Review of a minibinder against a Vibrio cholerae transporter protein

The target was an antibiotic transport system ATP-binding protein from Vibrio cholerae, possibly a single domain of it. The site comprised a set of beta strands with their adjoining loops and helices.

Target sequence: MFDLSAQGTTILVTTHYMDEAERCHRLAIMEAGEIRADDEPEKLMQQMGVNVVEIKAPALRSLKEQLLNFSQVRSAAQLGIRLRVLVHRDVIDPILWLRHTFPQLAAAELTLARPSLEDVFVTVTGKGRQ

Starting 64-residue minibinder: GPPKVYALVPPDLDPDEEVTVRFKGRTLTVRANGILAKEELAEFSDEDLRELLRLIAAAFRRAR

A model of the two together, with the target as the first chain:
């Protein structure tokens, strides 16, 4: 499939899987009959205006609910054993901000993560605040 | 060569759903989860492909 595109053939792929979409040369995010974003995957991820922090801690559902009360947090979503938190880029040190704001995170594993297409999807559709 | 264009469909569409769109004298059938590899896509400019994507998105909206 992707080898055909390297030969100059134009292919339209529709997929529900973000890891497949991320490997495409260009993508459009469709939601509710509208194109919400349309650019190269790397540019979409770069242009979100957030830093992504993964949190490994107990009680992630409760933490998610608390995080979403802050305007600095654009999105919080649980992905397996981690909570993926999108923090507005106006927050210079998002890890320090999280540890200061949430004392239960003082010893938790907090890691800056690369933005992903799932992050772009939740950002442009607003689903990351549910 | 012409730009390559790929579309992403959100997970909330039925993967078996498909629509038919008419664009520049052609009839194209697009599945919610699938591949469309046609020679005529290579003829389309980047602007044409963007318009086609809008038509596809609108077609899925009407089918719902």
């Amino acid at each position: 499939m992707f080898d055909l595109s390297a030969q100059g053939t134009t292919i339209l792929v529709t997929t529900h899987y973000m890891d497949e979409a991320e490997r495409c040369h260009r993508l459009a995010i469709m939601e509710a009959g509208e194109i919400r974003a349309d650019d190269e995957p790397e540019k979409l991820m770069q242009q979100m205006g957030v830093n992504v922090v993964e949190i490994k801690a107990p009680a992630l559902r409760s933490l998610k609910e608390q995080l979403l009360n802050f305007s600095q947090v654009r999105s919080a979503a649980q992905l397996g054993i981690r909570l993926r938190v999108l923090v507005h880029r106006d927050v210079i040190d998002p890890i320090l901000w999280l540890r200061h704001t949430f004392p239960q995170l003082a010893a938790a594993e907090l890691t800056l993560a690369r933005p992903s297409l799932e992050d772009v999807f939740v950002t442009v559709t607003g689903k990351g605040r549910q | 060569g012409p730009p390559k264009v790929y579309a992403l469909v959100p997970p909330d569409l039925d993967p078996d759903e498909e629509v038919t769109v008419r664009f520049k004298g052609r009839t194209l059938t697009v599945r919610a989860n699938g591949i469309l590899a046609k020679e005529e896509l290579a003829e389309f400019s980047d602007e044409d492909l963007r318009e086609l994507l809008r038509l596809i998105a609108a077609a899925f909206r009407r089918a719902r």

All structures and effects on binding described here were computed by a prediction model, and none was measured. Each mutant was made from and compared with the reference, the best design up to that point. Mutations are always in the binder, and target residues are identified as such.

1. D12K+A57R changed Asp12, a loop residue with no steady target contact, and Ala57, which lay in the second helix against target Met30, Gly33 and Ile35. The pair was predicted to diminish binding greatly and was dropped. No reliable complex emerged. Arginine may have crowded the helix contact, although its effect was not isolated.

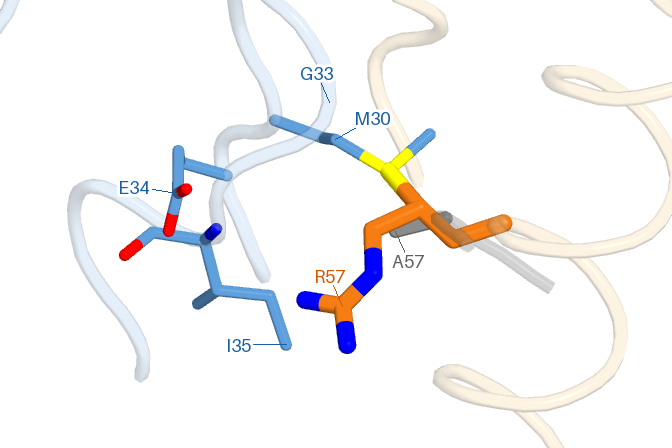
A57R beside target Met30, Gly33 and Ile35, with the old side chain gray, the new one orange and target residues blue. Here and below, any dashes link polar atoms that lie close in one sampled model; the discussion ignores those that don't recur across predictions.

2. P3N+A7F+G34Y altered Pro3, which had no steady contact, Ala7, which grazed target Val13 and Ala28, and Gly34, whose backbone hydrogen-bonded to target Thr14. This mutant was predicted to diminish binding, so the reference stood. The binder could not be placed with confidence, perhaps because the new rings needed more room than the strands allowed.

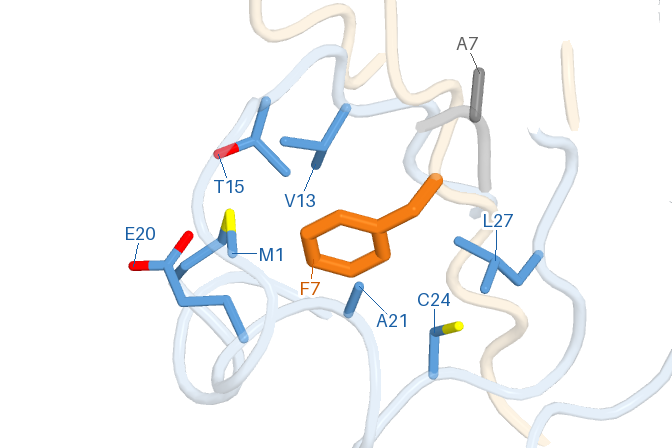
A7F among target Val13, Ala21, Cys24 and Leu27.

3. P11R+N33D+K38P changed three loop residues: Pro11 rested on target Phe121, Asn33 skimmed target Thr14 to Tyr17, and Lys38 brushed target Thr10. Together they were predicted to boost binding greatly, and the mutant became the reference. Arg11 formed a salt bridge with target Glu118, a backbone bond with target Met30, and contacts with target Met18, Glu31 and Phe121. Pro38 settled against target Thr9 and Ile11, while Asp33 stayed peripheral. Better seating of the loops may have helped, but no single mutation could be credited.

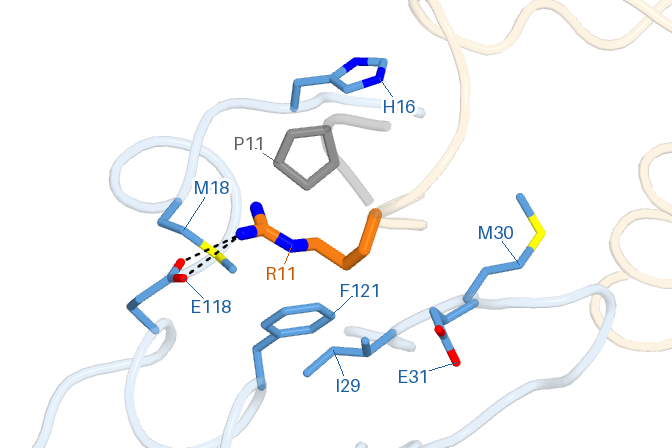
P11R with target Met18, Glu31, Glu118 and Phe121.

4. R11L+D14Q replaced Arg11, the partner of target Glu118, and Asp14, which just reached target His16. Predicted binding was about the same, and the reference was kept. Leu11 lay against target Ile29, Glu31 and Phe121 and retained the backbone bond to target Met30, suggesting that the salt bridge was dispensable.

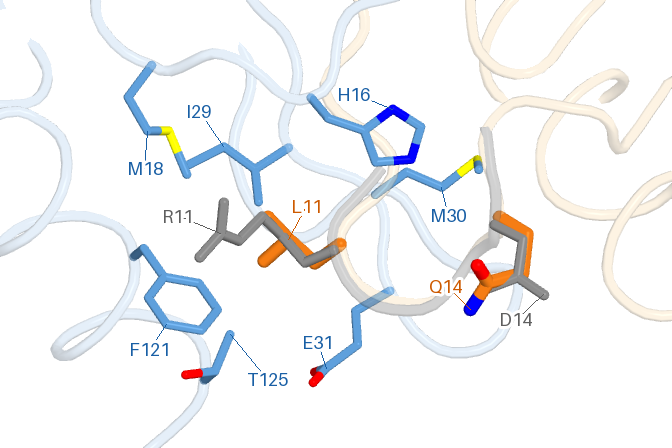
R11L+D14Q near target His16, Ile29, Glu31 and Phe121.

5. L13F+A32P involved Leu13, whose backbone bonded to target His16, and Ala32, which lightly touched target Thr14 to His16. The mutations were predicted to diminish binding and were discarded. Phe13 leaned on target His16 without the hydrogen bond, and Pro15 and Pro32 no longer reached that histidine. The loops probably fitted around it less well.

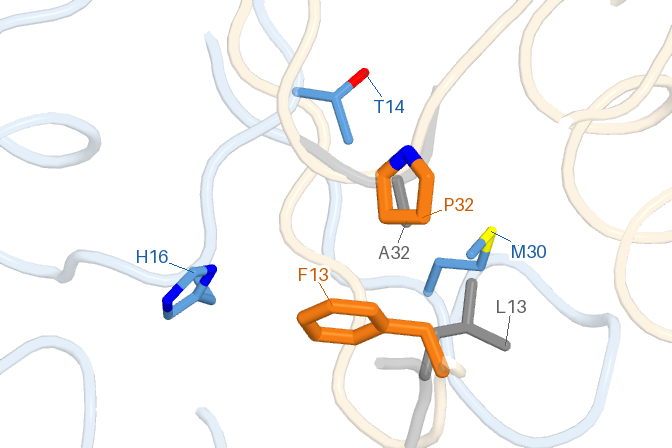
L13F+A32P with target Thr14, His16 and Met30.

6. P3A+A57D changed Pro3, by now against target Ser5, Ala6 and Gly8, and Ala57, against target Met30 and Gly33 to Ile35. The prediction was for greatly diminished binding, leaving the reference in place. No dependable pose was found. Burying a carboxylate against a largely nonpolar patch, beside target Glu34, was a plausible cost.

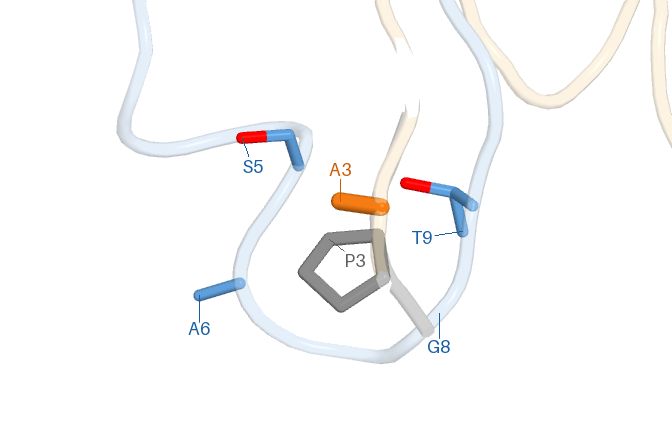
P3A laid onto the earlier design's pose, near target Ser5, Ala6, Gly8 and Thr9.

7. A7E+L8Q+L36Y replaced three residues that paired with the target's backbone. Ala7 also nestled among target Ala21, Cys24 and Leu27, Leu8 met target Thr14, Ala28 and Met30, and Leu36 covered target Leu12. The combination was predicted to diminish binding sharply and was rejected. With no trustworthy pose, the cause was uncertain, but polar side chains at 7 and 8 would have had to shed water in mostly nonpolar surroundings.

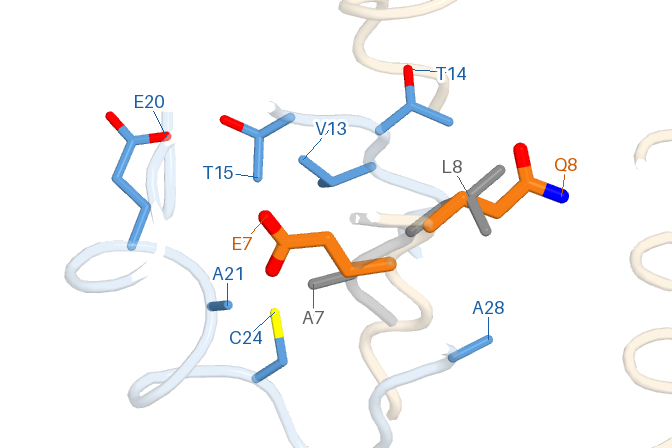
A7E+L8Q among target Thr14, Ala21, Cys24 and Ala28.

8. K4R+P10N altered both ends of the first strand, where Lys4 made backbone bonds to target Thr9 and Ile11 and Pro10 touched target His16 and Met30. It was predicted to boost binding and became the reference. Arg4 added packing and a hydrogen bond with target Thr10. Asn10 hydrogen-bonded to target His16 and paired with the backbone of target Thr15. Unlike proline, asparagine has a backbone NH, so extended strand pairing may have contributed.

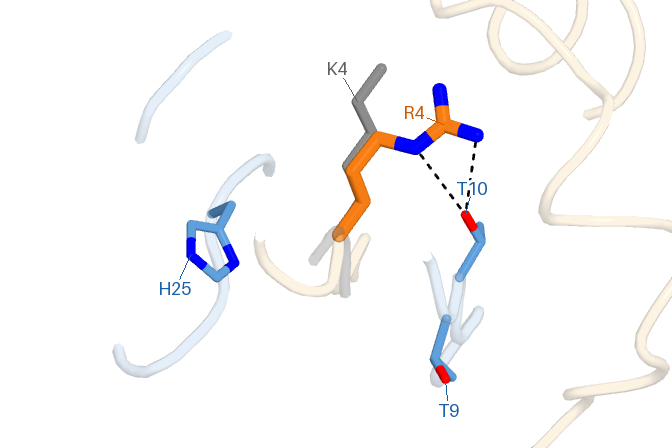
K4R beside target Thr9, Thr10 and His25.

9. A7F+R31N changed Ala7, enclosed by target Ala21, Cys24 and Leu27, and Arg31, whose backbone bonded to target Thr14. Predicted binding diminished greatly, and neither mutation was retained. Asn31 kept that bond. Phe7 additionally reached target Val13, Thr15 and Glu20, but Val5 lost its packing with target Ile11 and one bond to target His25. The ring probably gained its contacts by disturbing the strand's fit.

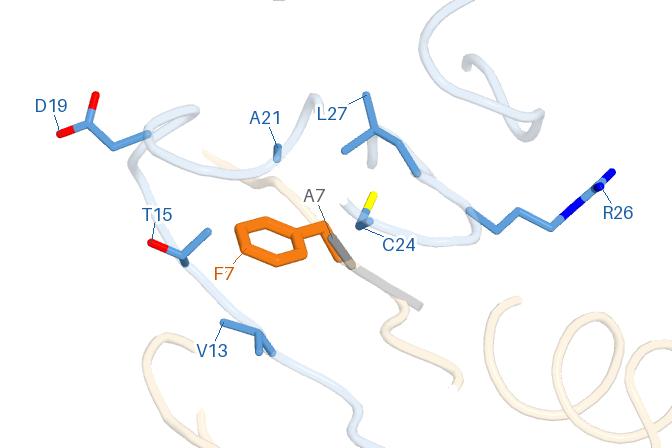
A7F with target Val13, Thr15, Ala21, Cys24 and Leu27.

10. A32R+A57N replaced Ala32, at the fringe of target Thr14 to His16, and Ala57, on target Met30 and Gly33 to Ile35. This pair was predicted to diminish binding markedly, so the reference remained. Arg32 hydrogen-bonded to all three of those nearby target residues. Asn57 bonded to the backbone of target Gly33 but left target Glu34 and Ile35. Poorer helix packing may have outweighed the added bonds.

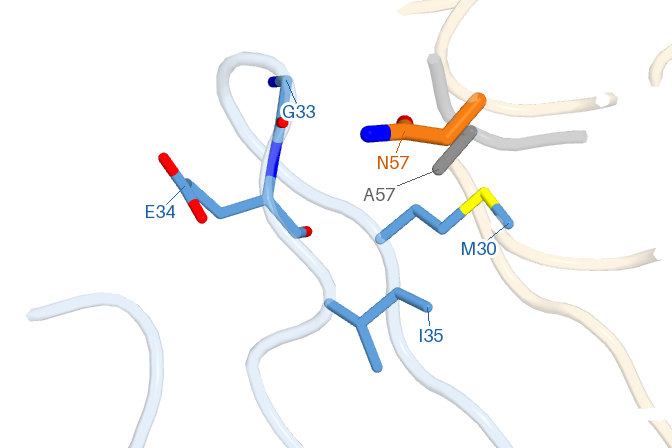
A57N facing target Met30, Gly33, Glu34 and Ile35.

11. R4V+V5A+N10P changed Arg4, bonded to target Thr9, Thr10 and Ile11; Val5, against target Ile11 and Cys24; and Asn10, bonded to target Thr15 and His16. The mutant was predicted to diminish binding and was set aside. Ala5 preserved the contacts of valine, but Val4 lost the bonds to target Thr9 and Thr10, and Pro10 no longer paired with target Thr15. Fraying at both ends of the strand was a likely explanation.

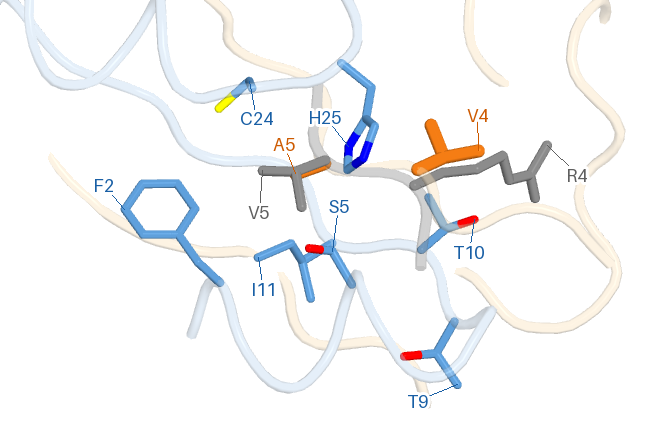
R4V+V5A near target Thr9, Thr10, Ile11 and Cys24.

12. A57I+R61Q altered Ala57, on the patch around target Met30 and Ile35, and Arg61, hydrogen-bonded to the backbone of target Gly33. The two were predicted to diminish binding and were not kept. Gln61 maintained that bond, but Ile57 lost target Glu34, Leu8 lost target Met30, and Asp12 lost target Glu31. Even nonpolar bulk at 57 may have displaced neighboring contacts.

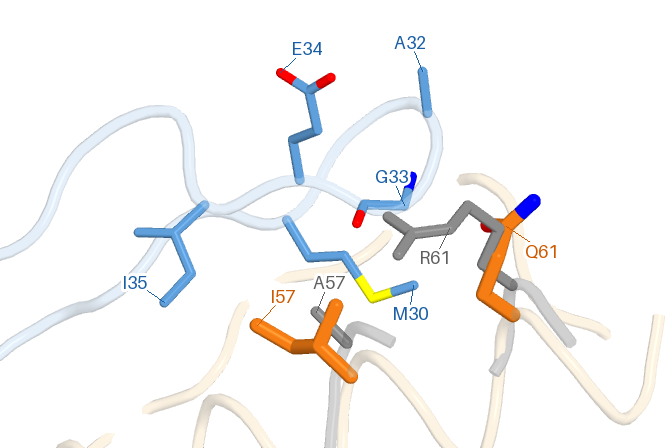
A57I+R61Q with target Met30, Gly33, Glu34 and Ile35.

13. V5T+R22T replaced Val5, which touched target Ile11 and Cys24, and Arg22, which had no steady contact. Predicted to boost binding, this mutant became the reference. Thr5 kept the packing and hydrogen-bonded to the backbone of target His25, while Val9 gained target Ile29 and Leu13 gained target Met30. Threonine probably suited the position by offering a hydroxyl in a valine-like shape, though an indirect effect of Thr22 remained possible.

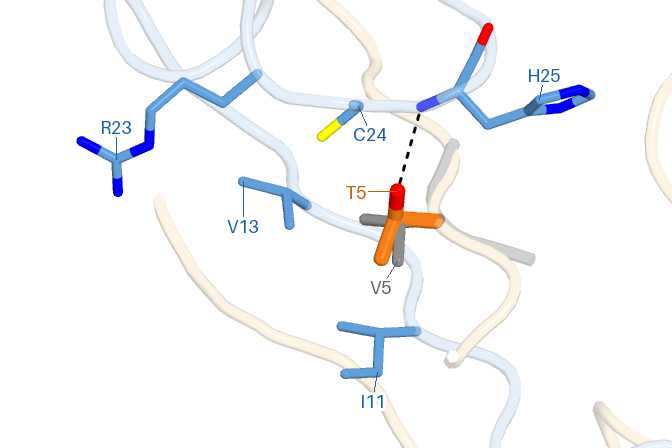
V5T beside target Ile11, Cys24 and His25.

14. N10P+L53A changed Asn10, bonded to target Thr15 and His16, and Leu53, which reached target Leu12 from the second helix. Diminished binding was predicted, and the reference held. Pro10 touched target His16 and Met30 without the hydrogen bonds, and Ala53 merely grazed target Ile35. Both the shorter strand pairing and the reduced hydrophobic cover could have mattered.

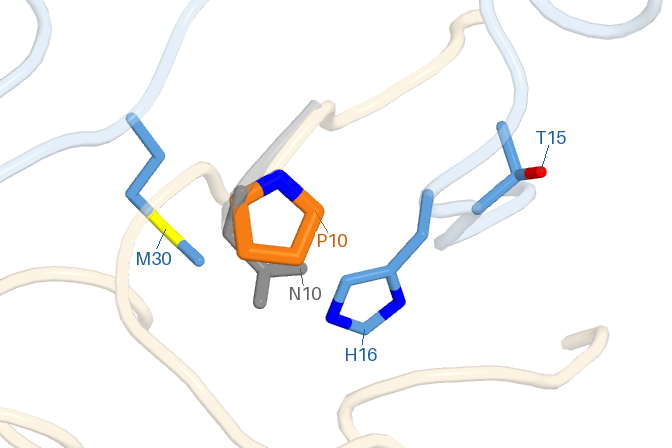
N10P with target Thr15, His16 and Met30.

15. R4Q+Y6P+A57V altered Arg4, bonded to target Thr9 to Ile11; Tyr6, paired with the backbone of target Ile11 and Val13; and Ala57, on target Met30 and Gly33 to Ile35. The set was predicted to diminish binding greatly and was dropped. Gln4 lost the bonds to target Thr9 and Thr10, Pro6 lost the bond to target Ile11, and Val57 lost target Gly33. Proline likely interrupted the strand pairing, although all three may have contributed.

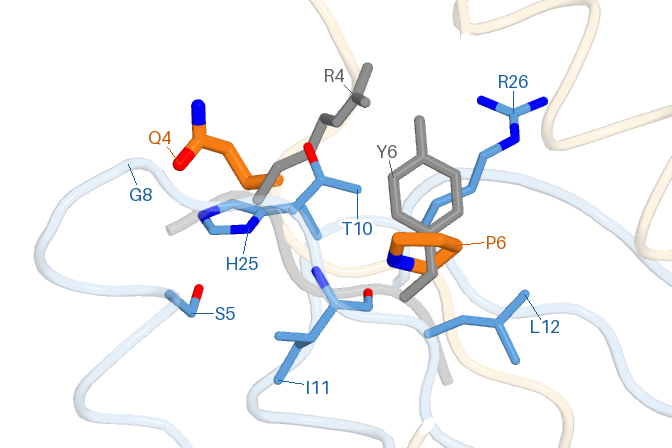
R4Q+Y6P near target Thr10, Ile11, Leu12, His25 and Arg26.

16. P3L+R11P+L36V replaced Pro3, on target Thr9; Arg11, engaged with target His16, Glu118 and Phe121; and Leu36, on target Leu12. It was predicted to leave binding essentially unchanged and was not adopted. Leu3 added target Ile11, Val36 kept target Leu12, and Pro11 lay against target Met18 and Phe121. The salt bridge again appeared optional, though new contacts elsewhere may have compensated.

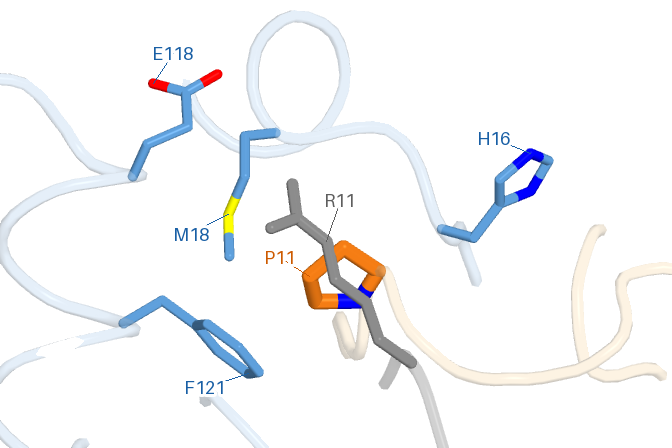
R11P among target His16, Met18, Glu118 and Phe121.

17. D33A+R50K changed two residues near like charges: Asp33 by target Glu20, and Arg50 by target Arg26, where it also touched target Asp38. Little difference in binding was predicted, so the reference stayed. Ala33 removed one such pairing, but Lys50 kept the other, and Asp12 now sat close to the charge of target Glu31. The electrostatic changes may have roughly canceled.

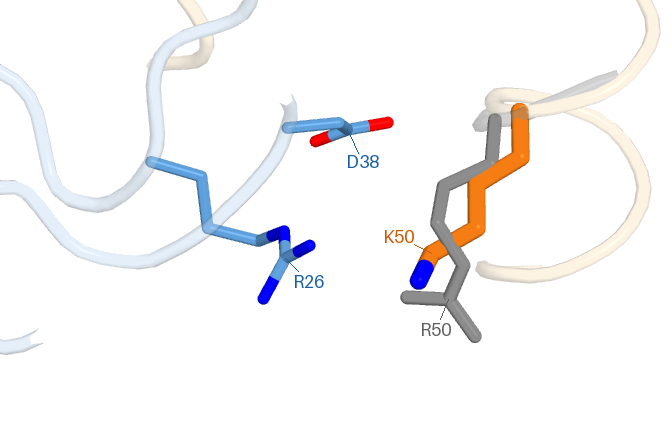
R50K beside target Arg26 and Asp38.

The best design overall was mutant 13, carrying K4R+V5T+P10N+P11R+R22T+N33D+K38P. These mutations were predicted to boost binding greatly over the start, and the interface was modelled with confidence.

Final sequence: GPPRTYALVNRDLDPDEEVTVTFKGRTLTVRADGILAPEELAEFSDEDLRELLRLIAAAFRRAR

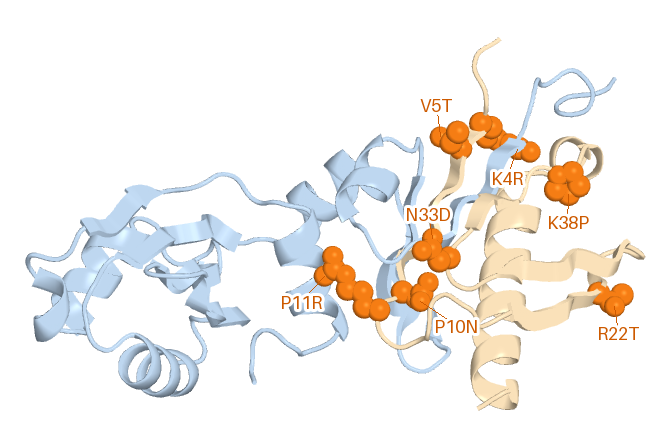
The whole final complex, with the target pale blue, the binder pale orange and side chains that differ from the start as orange spheres.

The predictions favored a binder whose residues 4 to 10 paired with two target segments at once, Thr9 to Thr15 and His25 to Met30. Along that strand they preferred side chains that added hydrogen bonds near the ends (Arg4, Thr5 and Asn10), a small Ala7, and nonpolar Leu8 and Val9. Gly34 and Leu36 supplied further backbone bonds to target Thr14 and Leu12. On the second helix, the favored arrangement put hydrophobic Leu53 on target Leu12 and Phe60 on target Met30, with small Ala57 between them and Arg61 reaching target Gly33 and Glu34. Position 11 accepted arginine, leucine or proline, each touching target Phe121.

The predictions disfavored proline at 6 or 10, a bulky or charged residue at 7, and every replacement tried for Ala57, whether charged, polar or hydrophobic. Because the mutations always came in groups, these preferences remained inferences. Taken together, they favored unbroken strand pairing and close helix packing over extra contacts from larger side chains.